The binder covers a patch of loops, strands and a short stretch of helix on the effector component of propane 2-monooxygenase from the Terrabacteria group. Structures and effects on binding are all computed, not measured.

Target sequence: MSSMQFGAATEFSNKCGVTLMNTPIGRVVAEVMGAKEGVELTEYPSMIRVDGVKLLSFDYDELTEALGEEFDGSIFEEISSTHYGRMVHLDDKTMLFASPEDAAEYIGFDLTAK

Starting design, a 78-residue minibinder: MRELKEDIQRRIFQISMEFMKKVENGEASVEVLEKLLKPVEELIEELKSYADYDSFAAKLLRFAELDRAAILEKIRNN

Co-folded model of the target and the binder:
């Protein structure tokens, strides 16, 4: 009789995250996202880590309302840096998926150059 | 240039995390904070030479300045 050593087959790949600049705009974004289910915030002097389960969706209309002025993909790019997960940039939001399969449903969304 | 900026970014973030750890652990003496301040100020000077023509370097400079401000404020309140 031997004990079966079951490896930890469950990976932590259902997480995704992004690093935001710890400025007034970055803090507004973090507060909006932190109110959502499954989102964890870790604040440092220069940065705020936003970590989520399966999907983080940064909706520009929602962020514009919270900020009190227009928020778009250009501003998101300005205040963000490193991330883990698959990031998809759309006209009205940026989505960050933990799984490439889930991101694939949004392929080819923008005609702008890249 | 890309590898240099990624290394600078890593160093800035590491300093930010180390600062928080020292503060949380009650280990943020003025001597410790001044040791953290030196590399931040060196990174700021290096980044200033790039920031006028490289938007990513300008972004990294803002991250580094946020670290510097927090460290200096902690020194002043110590």
């Amino acid at each position: 009789m031997s004990s079966m050593q079951f490896g930890a087959a469950t990976e932590f790949s259902n997480k995704c995250g992004v690093t935001l600049m710890n400025t007034p705009i970055g803090r507004v974004v973090a507060e909006v996202m932190g109110a959502k289910e499954g989102v964890e915030l870790t604040e440092y002097p220069s940065m705020i880590r936003v970590d989520g389960v399966k999907l983080l969706s940064f909706d520009y209309d929602e962020l514009t309302e919270a900020l009190g002025e227009e928020f778009d993909g250009s501003i998101f790019e300005e205040i963000s840096s490193t991330h883990y997960g698959r990031m998809v940039h759309l006209d009205d939001k940026t989505m960050l998926f933990a799984s490439p399969e889930d991101a694939a449903e949004y392929i080819g969304f923008d005609l702008t150059a890249k | 240039m890309r590898e240099l900026k990624e290394d600078i970014q890593r160093r800035i973030f590491q300093i930010s995390m180390e600062f928080m750890k020292k503060v949380e652990n009650g280990e943020a003496s003025v001597e410790v904070l001044e040791k953290l301040l030196k590399p931040v100020e060196e990174l700021i000077e290096e980044l200033k030479s790039y920031a006028d023509y490289d938007s990513f370097a300008a972004k990294l400079l803002r991250f580094a300045e946020l670290d510097r401000a927090a460290i200096l404020e902690k020194i002043r309140n110590n």

Binder helices 1 and 3 meet the target loop formed by Tyr44, Pro45 and Ser46, along with the strand residues Met21 and Met47. Helix 3 also reaches target Glu77, Glu78, Ser80 and Ser81. Each trial is made from, and compared with, the best design so far.

The first trial pairs I12V with F13D in helix 1, and predicted binding is reduced. Binder Ile12 only grazes target Ser46, whereas Phe13 rests against target Thr19 and Met47. The variant cannot be placed reliably. Trading an aromatic ring for a charge beside methionine is a plausible cost, though neither mutation is tested alone.

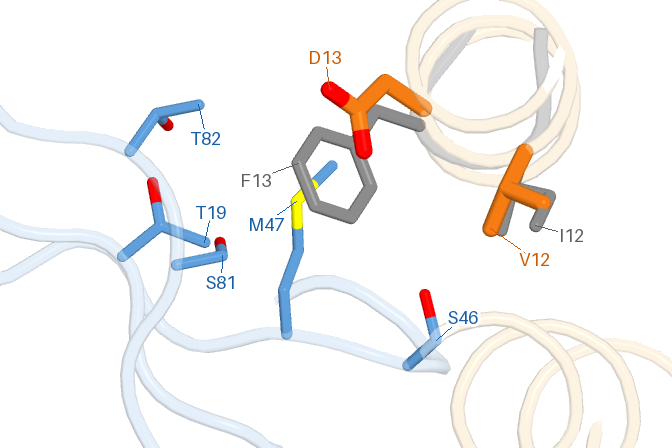
F13D and I12V, with old side chains in gray, new ones in orange, and target residues including Thr19, Ser46 and Met47 in blue. Here and below, any dashes link polar atoms that lie close in one sampled model; a bond that most other predictions lack is treated as absent in the text.

D67Y, in helix 3, is strongly disfavored by the calculation. Binder Asp67 hydrogen-bonds to target Ser46, and with tyrosine no dependable binding arrangement emerges. The bulky ring probably cannot reproduce the bond made by a short carboxylate.

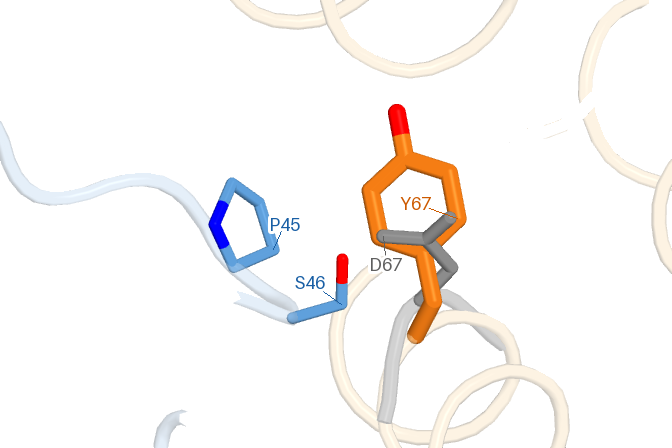
D67Y, laid onto the earlier design's pose, beside target Pro45 and Ser46.

The L66A variant is expected to be a much weaker binder. Leu66, in binder helix 3, lies against target Ser46. The variant's placement is uncertain, but alanine is likely too short to cover that part of the loop.

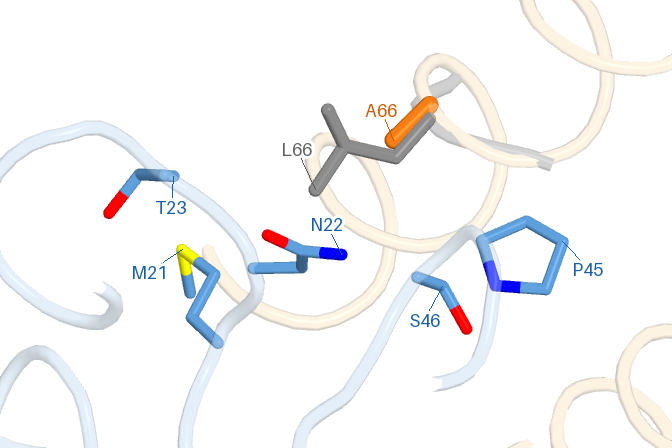
L66A, overlaid on the earlier pose, near target Asn22, Thr23 and Ser46.

D67L is predicted to destabilize the complex greatly. Leucine is close to aspartate in size, but its side chain cannot hydrogen-bond to target Ser46. Although no reliable structure results, this outcome and that of D67Y suggest that the position needs a compact polar group.

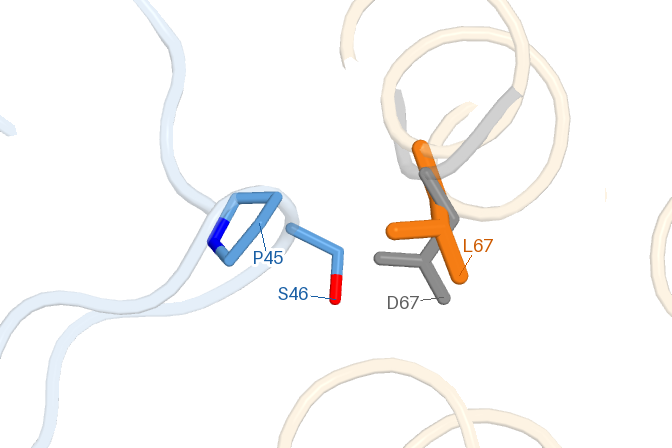
D67L, overlaid on the earlier pose, beside target Pro45 and Ser46.

With I12S and S16I together, predicted binding is sharply reduced. In binder helix 1, Ser16 hydrogen-bonds to target Ser46, including its backbone, while Ile12 is peripheral. Isoleucine at position 16 has no hydroxyl to make those bonds, a likely explanation that the paired mutations and an uncertain structure leave unconfirmed.

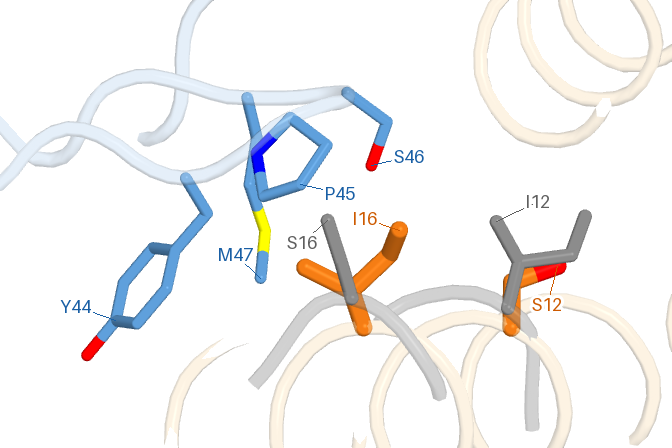
S16I and I12S, overlaid on the earlier pose, with target Tyr44 through Met47.

The calculation heavily disfavors the combination of S16W and L66K. Both replace binder residues that touch target Ser46, and the variant has no trustworthy placement. Tryptophan may crowd the loop, and lysine puts a charge where leucine provides nonpolar packing; either could be responsible.

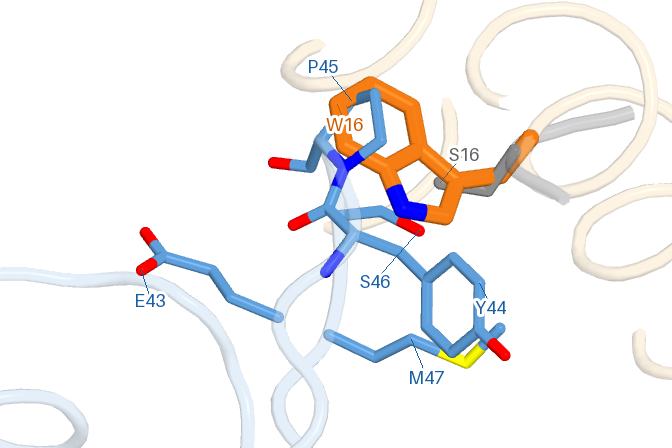
S16W, overlaid on the earlier pose, with target Glu43 through Met47.

F19Y, in helix 1, improves predicted binding. The ring sits against target Pro45 both before and after, and binder Leu66 gains a contact with target Asn22. Tyrosine's electron-rich ring may suit proline better, since the added hydroxyl shows no hydrogen bond to the target. F19Y is carried forward.

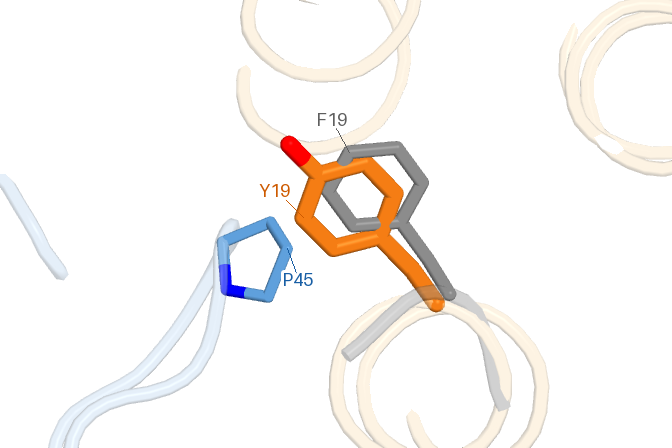
F19Y beside target Pro45.

D7E, also in helix 1, is favored by the calculation. Neither aspartate nor glutamate makes a lasting contact with the target here, so the contacts do not explain the gain. The best design so far now carries F19Y and D7E.

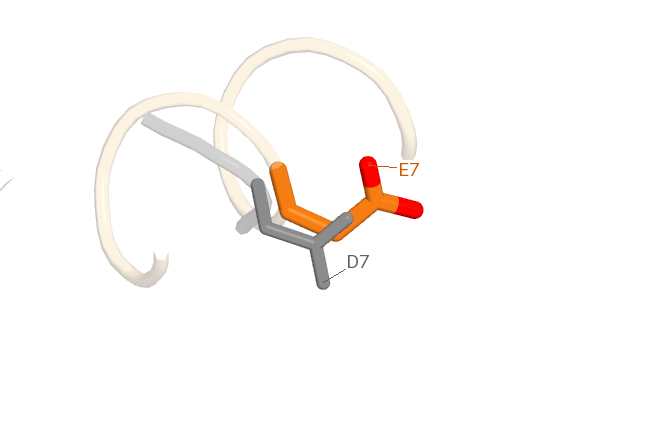
D7E, with no target residue close enough to be drawn.

Combining Q9N with M20F is predicted to destabilize the complex severely. In binder helix 1, Gln9 just brushes target Ser81 and Thr82, while Met20 nestles against target Tyr44 and Pro45. A rigid ring may fit that spot less well than flexible methionine, but the new contacts are uncertain and Q9N may contribute.

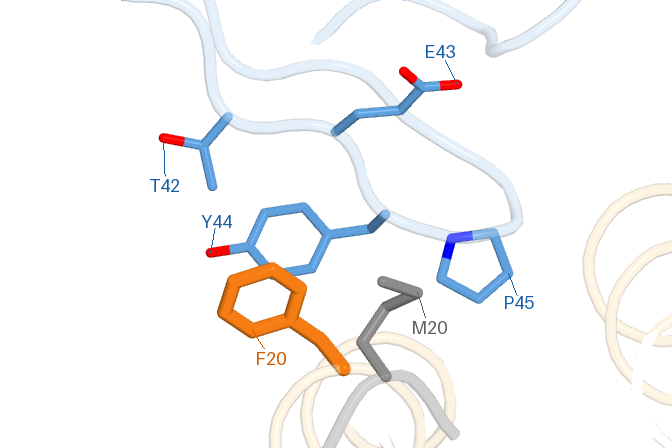
M20F near target Glu43, Tyr44 and Pro45.

R62W, in helix 3, greatly reduces predicted binding. Binder Arg62 leans on target Met21, near the acidic Glu78, and the tryptophan variant cannot be positioned with confidence. A flexible, positively charged side chain probably suits this mixed surface better than a broad neutral ring.

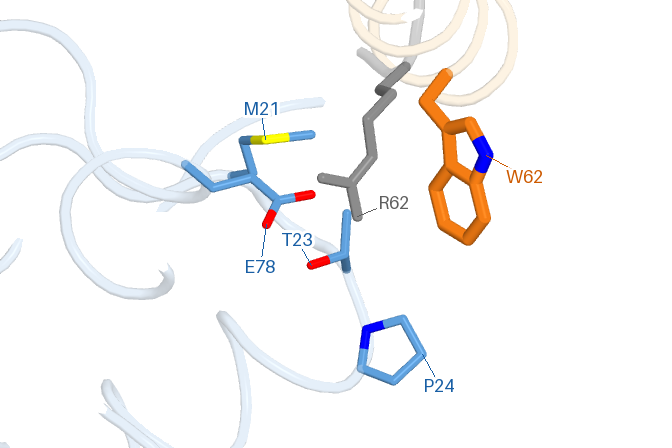
R62W near target Met21, Thr23, Pro24 and Glu78.

A variant with Q9Y and Y19L is expected to be a far weaker binder. Binder Tyr9 hydrogen-bonds to target Ser81 and Thr82 and presses against the latter, while Leu19 still touches target Pro45. Binder Phe13 shifts from target Thr19 to Tyr44, and binder Met17 and Leu66 lose target Met47 and Asn22, respectively. Losing the ring on proline may outweigh the new bonds, though the two mutations cannot be separated.

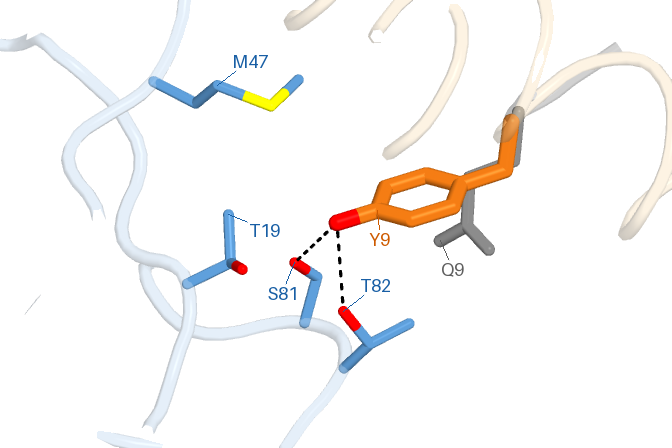
Q9Y with target Thr19, Met47, Ser81 and Thr82.

M17L with R62L is strongly disfavored by the calculation. Binder Met17, in helix 1, contacts target Tyr44 and Met47, and binder Arg62 contacts target Met21; where the leucines would sit is unclear. The result fits a preference for arginine at position 62, as R62W suggests, without ruling out a cost from M17L.

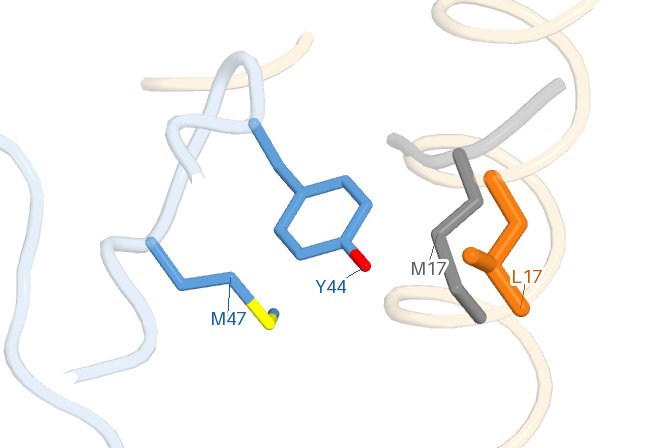
M17L beside target Tyr44 and Met47.

M17E leaves predicted binding essentially unchanged. Glutamate keeps the packing against target Tyr44 and Met47 and adds a salt bridge to target Arg49. The cost of partly removing a charge from water may cancel that gain. The mutation is not kept.

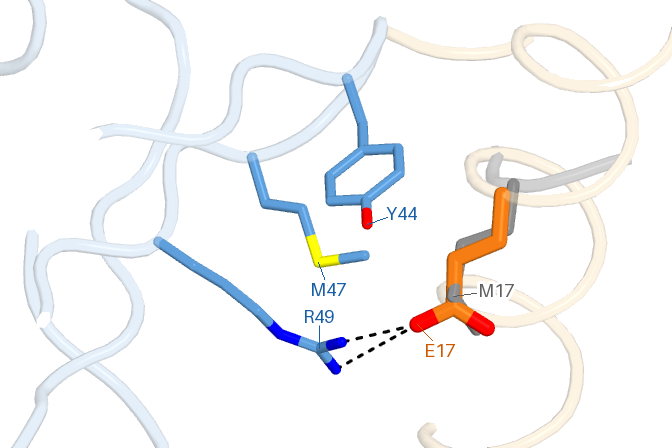
M17E with target Tyr44, Met47 and Arg49.

S16N and S49K together are predicted to stabilize the complex. Binder Asn16 keeps the hydrogen bonds to target Ser46 and adds packing against target Tyr44, Pro45 and Met47. Binder Asp67 gains packing and a backbone hydrogen bond at target Ser46, while binder Phe13, Met17 and Leu66 lose target Thr19, Met47 and Asn22, respectively. Binder position 49, in helix 2, has no persistent target contact either way. A fuller fit around the loop is the likelier cause, though S16N is not isolated. Both mutations join the best design so far.

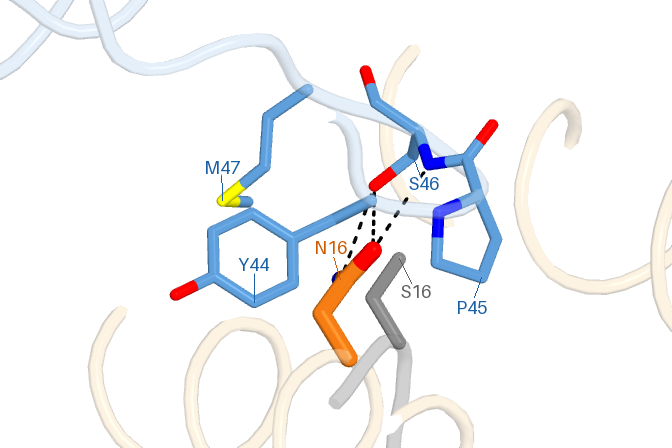
S16N with target Tyr44, Pro45, Ser46 and Met47.

With L66T, predicted binding is much reduced. Binder Leu66 now spans target Thr23 and Ser46, whereas threonine reaches only Ser46. As with alanine, the shorter side chain appears unable to fill the space between the two loops.

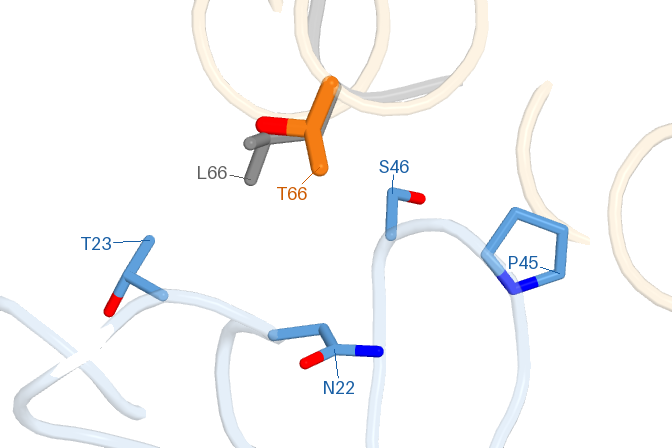
L66T with target Asn22, Thr23, Pro45 and Ser46.

Pairing Y19F with F63Y gives what is expected to be a much weaker binder. Binder Phe19 stays on target Pro45. In binder helix 3, Tyr63 keeps phenylalanine's contacts with target Met21, Ser46, Met47 and Ser81 and adds a hydrogen bond to Ser81. Reversing F19Y probably accounts for some of the loss, and burying a hydroxyl among methionines may add to it.

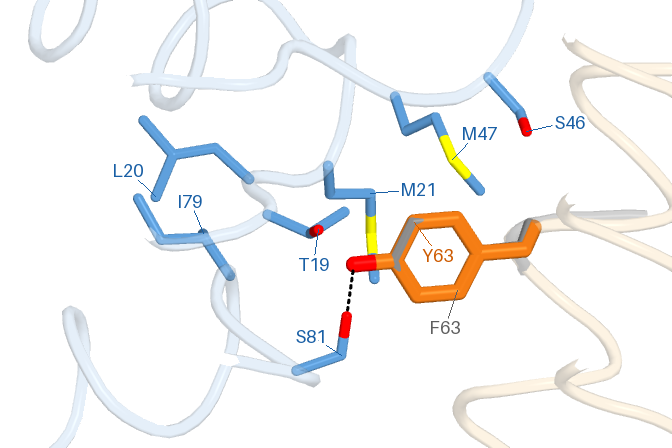
F63Y among target Met21, Ser46, Met47 and Ser81.

The best design overall carries D7E, S16N, F19Y and S49K. Its predicted binding is greatly improved over the start, and its interface is modelled with confidence.

Final design: MRELKEEIQRRIFQINMEYMKKVENGEASVEVLEKLLKPVEELIEELKKYADYDSFAAKLLRFAELDRAAILEKIRNN

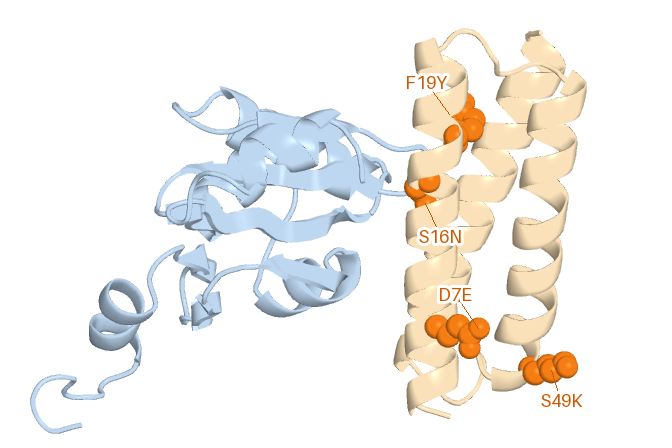
The whole final complex, with the target in pale blue, the binder in pale orange and side chains that differ from the start as orange spheres.

The predictions favor a binder that encloses the target's Tyr44 to Met47 segment between two helices. At the center, target Ser46 calls for compact hydrogen-bonding partners, supplied by binder Asn16 and Asp67. Around them, the favored side chains are aromatic or nonpolar: binder Tyr19 and Ala70 on target Pro45, Met20 on target Tyr44 and Pro45, Phe13 on target Met47, Phe63 between target Met21 and Met47, and Leu66 across target Thr23 and Ser46. Long basic side chains serve the flank, where binder Arg62 forms a salt bridge with target Glu78, and binder Lys59, untested like Ala70, bonds to the backbone of target Glu77 and Ser80.

The calculations argue against bulky or nonpolar replacements for binder Asp67, shorter side chains at 66 and removal of Arg62. Less directly, paired mutations warn against hydrophobic residues at 16, an acid at 13, leucine at 19, phenylalanine at 20 and tyrosine at 63. An added hydrogen bond or salt bridge does not by itself ensure better predicted binding.